The binder covered a mostly β-strand surface of a YolD-like family protein from Laceyella, together with adjoining loops, where exposed aromatic and aliphatic side chains lay among charged ones. It was a helical minibinder of 94 residues that met the target mainly through its first and fourth helices. All structures and binding effects described here were computed, and none was measured.

Target sequence: MGSFMQERQERLREEVQSRKLMRVAPVGREKSDVEWSLKQLGMDCMWEKSETGAHTVSVYGELARQTGRMVVIYDKHYRVSECHAFHPCHVDEIEWVKRS

Starting binder sequence: SKERSKEIIEGILQLVLNEVGKKKPKFASEKAKKEIKKEIKKKHPEEIEKLRKELEKNRGDVSKSNEVAAKIFNFLLKKAVEIVNRKEEEAAKQ

Computed backbone of the complex, before any changes:
Amino acid sequence: MGSFMQERQERLREEVQSRKLMRVAPVGREKSDVEWSLKQLGMDCMWEKSETGAHTVSVYGELARQTGRMVVIYDKHYRVSECHAFHPCHVDEIEWVKRS
Amino acid sequence: SKERSKEIIEGILQLVLNEVGKKKPKFASEKAKKEIKKEIKKKHPEEIEKLRKELEKNRGDVSKSNEVAAKIFNFLLKKAVEIVNRKEEEAAKQ
Repeated sequence: MGSFMQERQERLREEVQSRKLMRVAPVGREKSDVEWSLKQLGMDCMWEKSETGAHTVSVYGELARQTGRMVVIYDKHYRVSECHAFHPCHVDEIEWVKRS
Repeated sequence: SKERSKEIIEGILQLVLNEVGKKKPKFASEKAKKEIKKEIKKKHPEEIEKLRKELEKNRGDVSKSNEVAAKIFNFLLKKAVEIVNRKEEEAAKQ
């Protein structure tokens, strides 16, 4: 019962944070402007794939131990065409083999 | 298209491998990341394809698409951790 309530509150906070991140990259915004805003929020491009004359897929993550992630698709003019923001499980929540 | 969703999954996998490398610096090299990526794709091609199709199915539904992206990340992270755990366990027995 208490664990259920804490999980629900975490999901709600994550949804609010995802909505805030989505506002950084509205459809039509230029890639340079998106990336400047993301840097102010502590998020860097971790990987991207670009094909000349086609779309670009860029993924952003936080340098700190925060869980927010974004995937942004830019059109051939480097403007946002699609954006996904999410909060996956944290790597510390996964069981690791312990060594002494 | 298939290329779009494949590239999104590839990008998410890179985020996963970066997280693994931060937690386990021995696996932060590009060589180690490439090995983990190849093993995940070899062992789980059907589930990755299922997740890719789910991502395409929910295209246009922002809330559902975000949920699927998280699901993809969580799945790939779990599989990457299993590989790292196995490799470290094998090293400890030698």

Each design was compared with the parent sequence, meaning the best one obtained up to that point. The first carried Glu7Leu in helix 1, where the glutamate had packed against target Val57, formed a salt bridge with Lys49 and hydrogen-bonded to His55, while lying close to Glu51. Predicted affinity increased, and the edit was kept. Leu7 rested against target Lys49, Glu51 and Val57, suggesting that nonpolar packing and relief from like-charge repulsion outweighed the lost polar bonds.

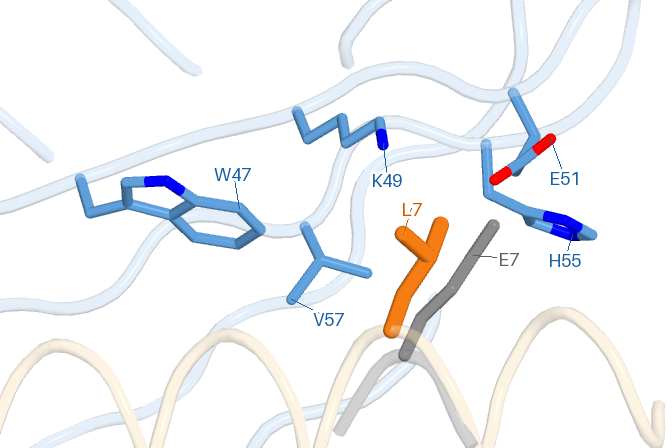
Glu7Leu is shown with the old side chain in gray, the new one in orange, and target Trp47, Lys49, Glu51, His55 and Val57 in blue. Dashes in these pictures mark polar contacts in a single prediction; the text goes by what most predictions agree on, which may be fewer bonds.

Asn66Asp and Leu77Glu were made together in helix 4. Asn66 had touched target His84 and hydrogen-bonded to the Ala85 backbone, while Leu77 lay against target Val91 and Ile94. Predicted affinity decreased sharply. The binder shifted, with Asp66 bonding to target His84 and Glu77 to the His90 backbone. Placing a charge on a hydrophobic patch may have been costly, but the two edits could not be separated.

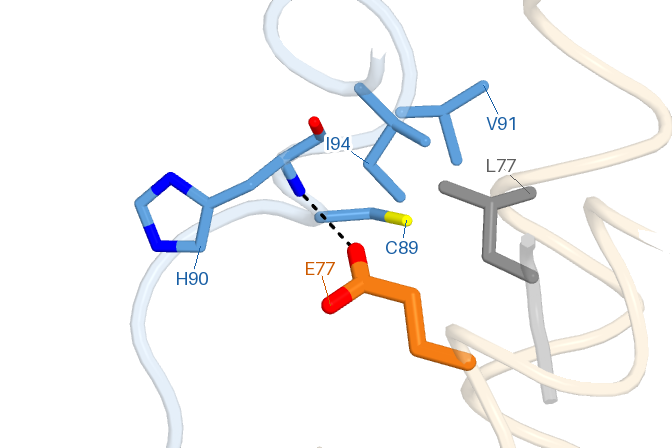
Leu77Glu is shown with target Cys89, His90, Val91 and Ile94.

Glu89Asp shortened a helix 4 side chain that had contacted target Lys98 and formed a salt bridge with Arg99. Predicted affinity was essentially unchanged, and the parent sequence was retained. Asp89 only grazed target Arg99, so this peripheral salt bridge probably contributed little.

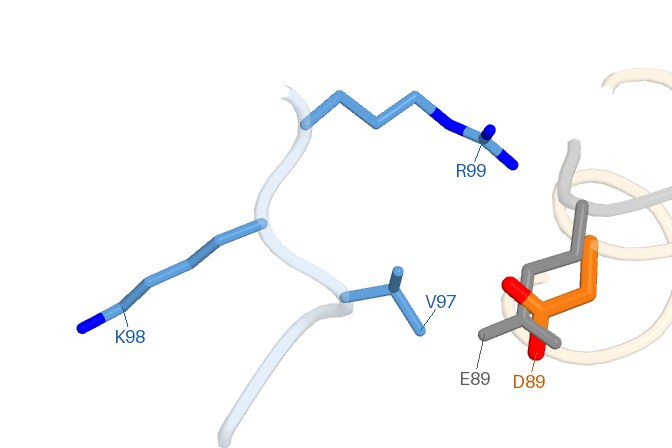
Glu89Asp is shown beside target Val97, Lys98 and Arg99.

The next design paired Ile12Asn, at a helix 1 residue resting on target Phe86, with Glu89Ile, at the partner of target Lys98 and Arg99. A large decrease in predicted affinity followed. Asn12 scarcely reached target Val71 and Phe86, and Ile89 met target Val97. Since position 89 had tolerated losing its salt bridge, the polar residue at 12 was the likelier cause, although it was not tested alone.

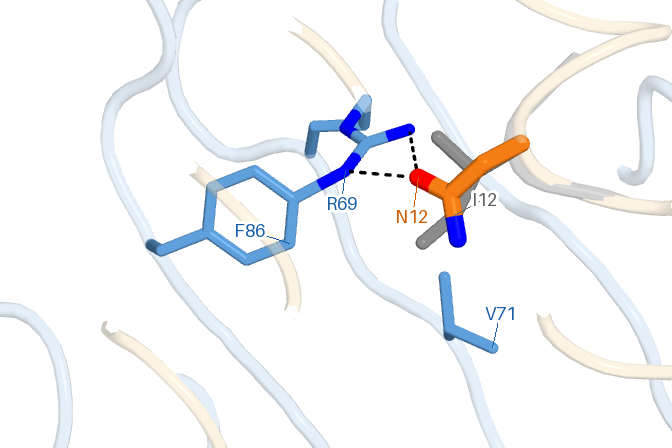
Ile12Asn is shown with target Arg69, Val71 and Phe86.

Leu15Ile altered a helix 1 residue in contact with target Met46, Val59 and Arg69. Predicted affinity decreased. Ile15 kept Val59 and Arg69 but traded Met46 for Phe86, suggesting that a β-branched side chain fitted this site less well despite similar hydrophobicity.

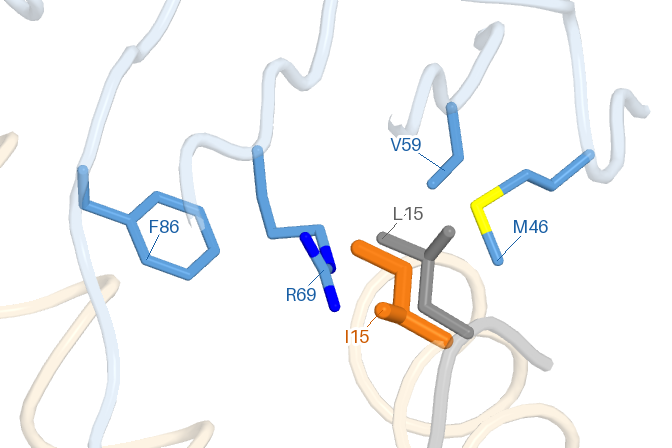
Leu15Ile is shown among target Met46, Val59, Arg69 and Phe86.

Ser5Glu changed a helix 1 position that had no persistent contact with the target. The edit decreased predicted affinity. Glu5 made no lasting contact either, so the interface offered no explanation.

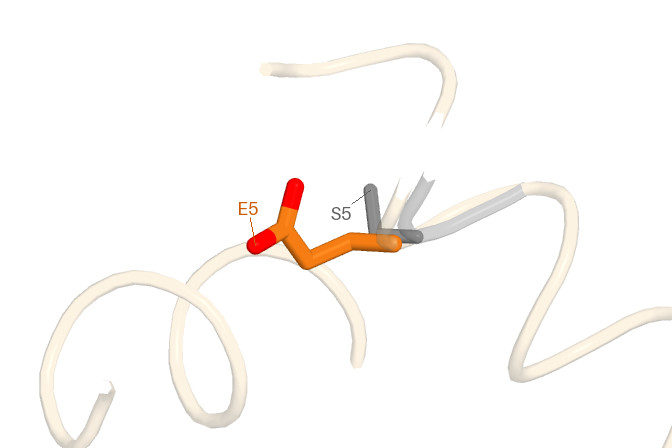
Ser5Glu is shown with no target residue near enough to be drawn.

Asn66Phe replaced the asparagine that lay against target His84 and bonded to the Ala85 backbone. Predicted affinity decreased greatly. Phe66 touched Ala85 without a hydrogen bond, and the salt bridge from binder Arg59 to target Glu82 disappeared. The ring was probably too bulky for a site suited to a small polar group.

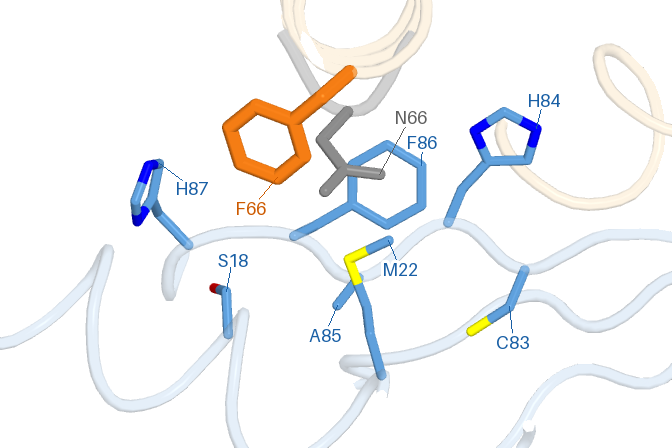
Asn66Phe is shown with nearby target residues, including Met22, His84, Ala85 and Phe86.

Gln14Met, at a helix 1 contact with target Trp47, was combined with Asn66Gln, at the contact with target His84 and Ala85. The pair decreased predicted affinity. Met14 reached both Trp47 and Val59, whereas Gln66 only brushed Ala85. The longer amide may have been misplaced for the backbone hydrogen bond, though either edit could have contributed.

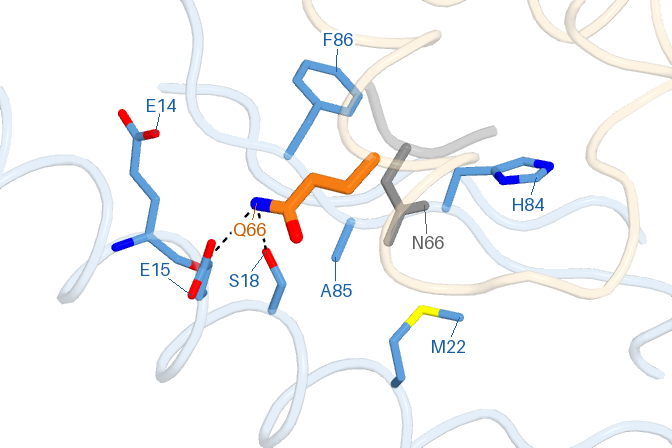
Asn66Gln is shown with surrounding target residues, including Met22, His84, Ala85 and Phe86.

Asn18Ile replaced a helix 1 residue that had made only marginal contact with target Met46. Predicted affinity increased, and this design became the parent sequence. Ile18 packed against Met46, and binder Ile8 and Val20 gained contacts elsewhere. A nonpolar side chain plausibly covered the methionine better than an amide had.

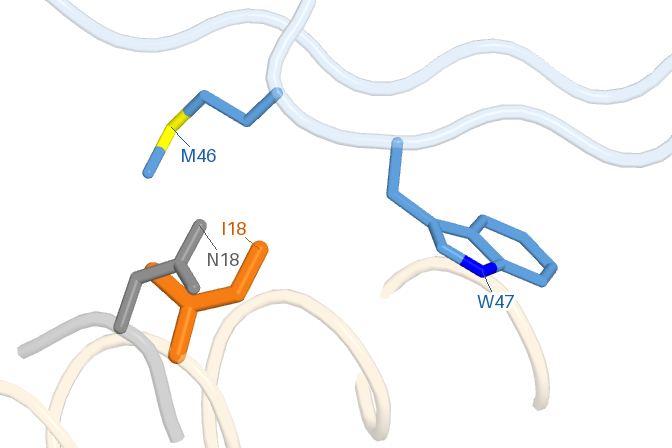
Asn18Ile is shown beside target Met46 and Trp47.

Gly11Ala added a methyl group where helix 1 passed lightly over target Trp47, Val57 and Val59. The result was a decrease in predicted affinity. Ala11 met Trp47, but contacts were lost elsewhere, including that of binder Ile12 with target Phe86. In this parent sequence, the methyl may have disturbed the seating of the helix.

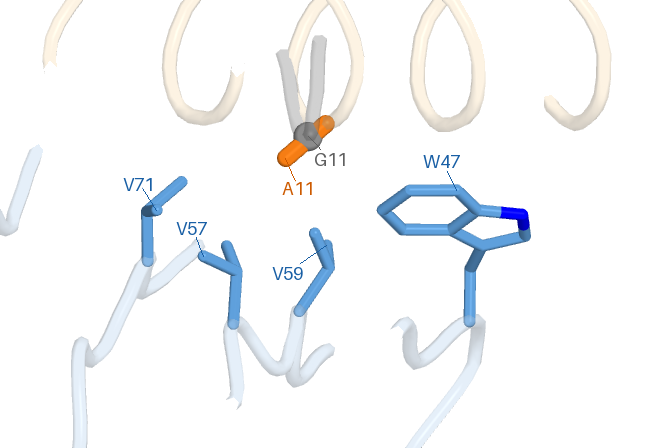
Gly11Ala is shown with target Trp47, Val57, Val59 and Val71.

Ile8Ala trimmed a helix 1 side chain that had touched target Val71, Ile73, Glu82 and His84. Predicted affinity held about level, and the edit was not kept. Ala8 made only faint contacts, but binder Arg4 gained hydrogen bonds to target Ser81, which may have offset the lost packing.

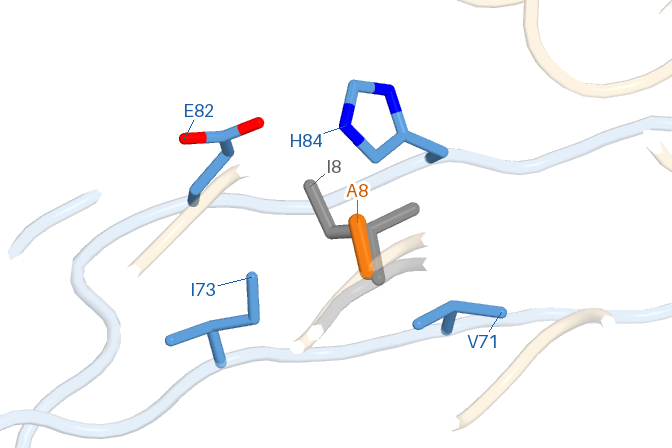
Ile8Ala is shown with target Val71, Ile73, Glu82 and His84.

Gly11Ala was then combined with Phe73Arg in helix 4. Gly11 had skimmed target Trp47, Val57 and Val59, and Phe73 had rested on target Phe86 and Pro88. Predicted affinity increased, and both edits were carried forward. Ala11 now sat against target Val57 and Val71, while Arg73 lay along Phe86 and Cys89 and hydrogen-bonded to the backbone and side chain of His87. Because Gly11Ala alone had been unfavorable, the gain probably depended on arginine's mix of packing and hydrogen bonding, possibly in cooperation with the alanine.

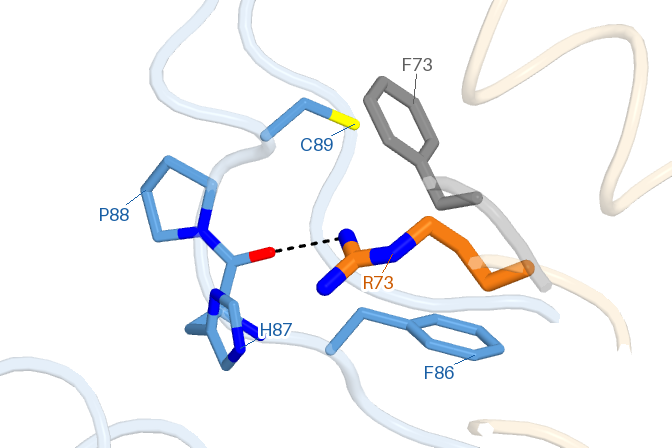
Phe73Arg is shown with target Phe86, His87, Pro88 and Cys89.

Ile18Leu changed the branching of a residue that by then contacted target Met46 and Gln66. Predicted affinity decreased. Leu18 retained both partners, so local contacts did not explain the result, although binder Arg4 lost its hydrogen bonds to target Ser81.

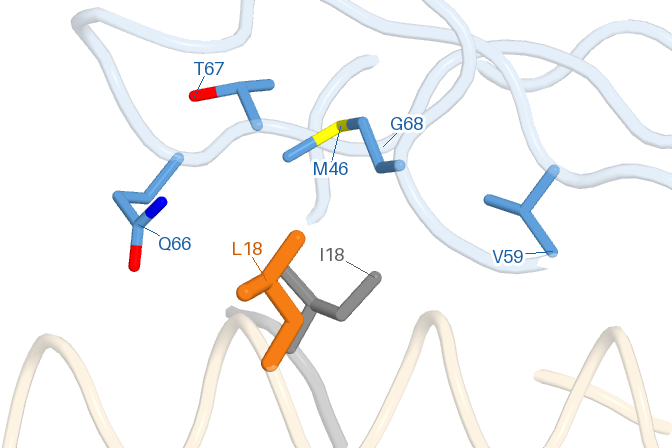
Ile18Leu is shown with target Met46, Val59, Gln66, Thr67 and Gly68.

Lys22Glu reversed the charge of a helix 1 residue that had lain against target Arg65 and Gln66 and bonded to the Arg65 backbone. Predicted affinity decreased steeply. Glu22 kept only a glancing contact with Gln66, probably because the shorter carboxylate could not donate a hydrogen bond to a backbone carbonyl.

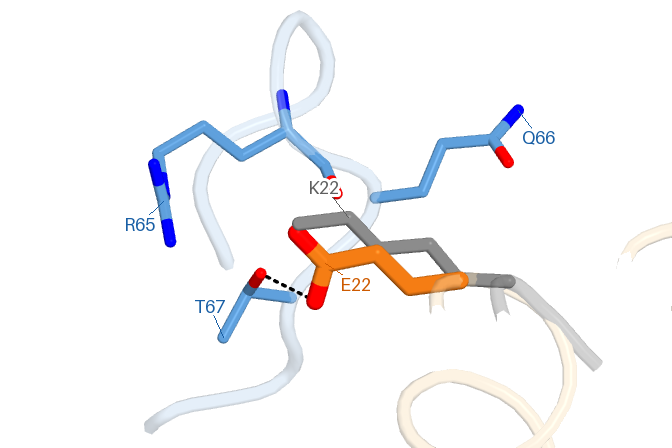
Lys22Glu is shown beside target Arg65, Gln66 and Thr67.

Arg73Leu replaced the side chain that contacted target Phe86 and Cys89 and bonded to His87. This produced a large decrease in predicted affinity. Leu73 touched only Phe86, suggesting that hydrophobic contact could not substitute for arginine's reach and hydrogen bonds.

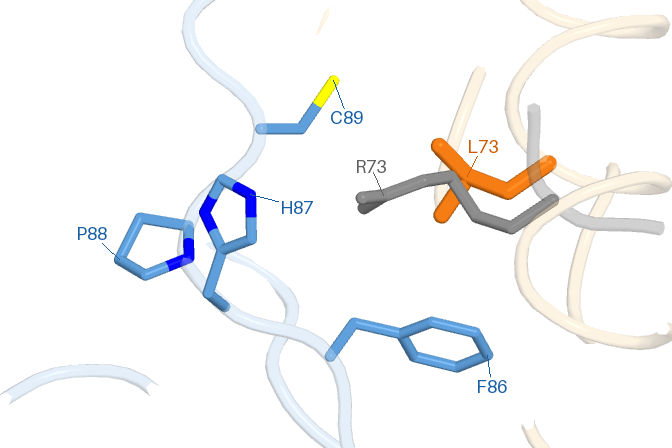
Arg73Leu is shown with target Phe86, His87, Pro88 and Cys89.

Glu19Met changed a helix 1 residue that had nestled among target Thr67, Pro88, Cys89 and Val91 and bonded to the Cys89 backbone. Predicted affinity decreased markedly. Met19 found no stable contact, which suggested that the carboxylate's hydrogen bond had held the side chain against this loop.

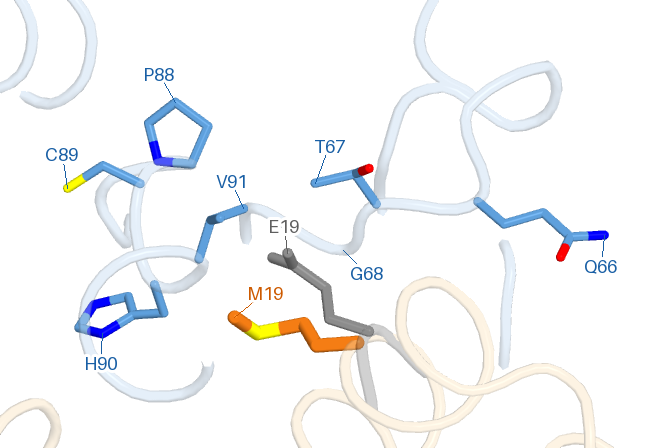
Glu19Met is shown with neighboring target residues, including Thr67, Pro88, Cys89 and Val91.

Arg73Val put a short, branched residue in place of the arginine spanning target Phe86, His87 and Cys89. The decrease in predicted affinity was large. Like leucine, Val73 retained only Phe86, again pointing to the value of the His87 hydrogen bonds.

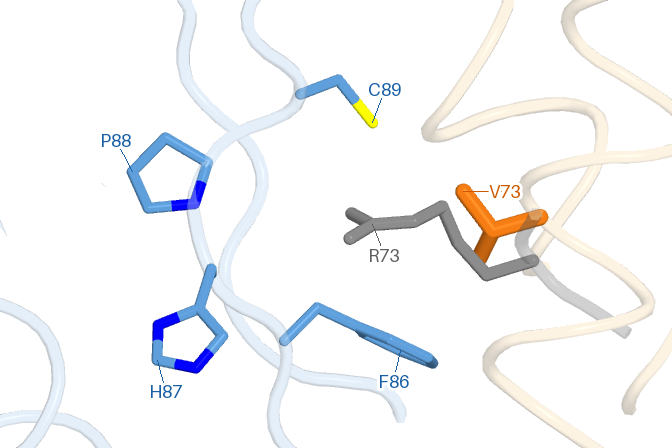
Arg73Val is shown with target Phe86, His87, Pro88 and Cys89.

The best design overall carried Glu7Leu, Gly11Ala, Asn18Ile and Phe73Arg. Its predicted affinity was greatly increased over the start, and its interface was modelled with confidence.

Final binder sequence: SKERSKLIIEAILQLVLIEVGKKKPKFASEKAKKEIKKEIKKKHPEEIEKLRKELEKNRGDVSKSNEVAAKIRNFLLKKAVEIVNRKEEEAAKQ

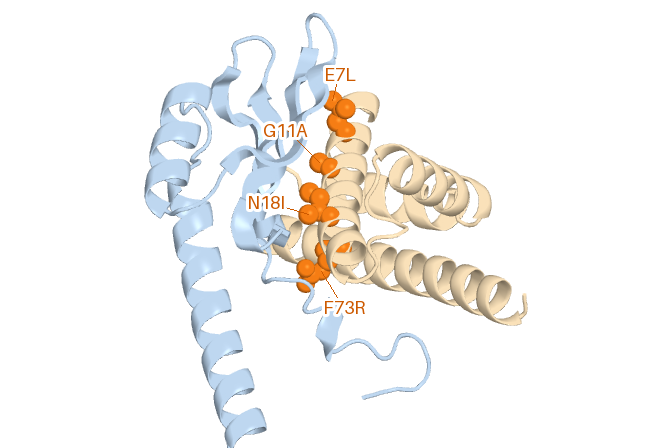
The whole final complex is shown with the target in pale blue, the binder in pale orange, and side chains that differ from the start as orange spheres.

Taken together, the predictions favored a nonpolar face on binder helix 1 over the target's strands: leucine at 7 beside target Val57 and Glu51, leucine at 15 on Val59, and isoleucine at 18 on Met46. Shape mattered, since exchanging leucine and isoleucine at 15 or 18 decreased predicted affinity. Alanine at 11 was favored only alongside Arg73, while positions 8 and 89 tolerated shorter side chains. Binder Ile12 and Leu77 covered target Phe86 and Ile94, respectively, and polar replacements were disfavored, though only in paired edits. Binder Val20, Val81 and Val84 covered target Trp96 but were never varied.

Around this packing, the predictions favored polar side chains able to reach the target's backbone: binder Glu19 to Cys89, Lys22 to Arg65, and Arg73 to His87. Asparagine remained preferred at binder position 66, beside target His84. The changes most clearly to be avoided, as modelled, were an aromatic ring at 66, methionine at 19, charge reversal at 22 and an aliphatic residue at 73.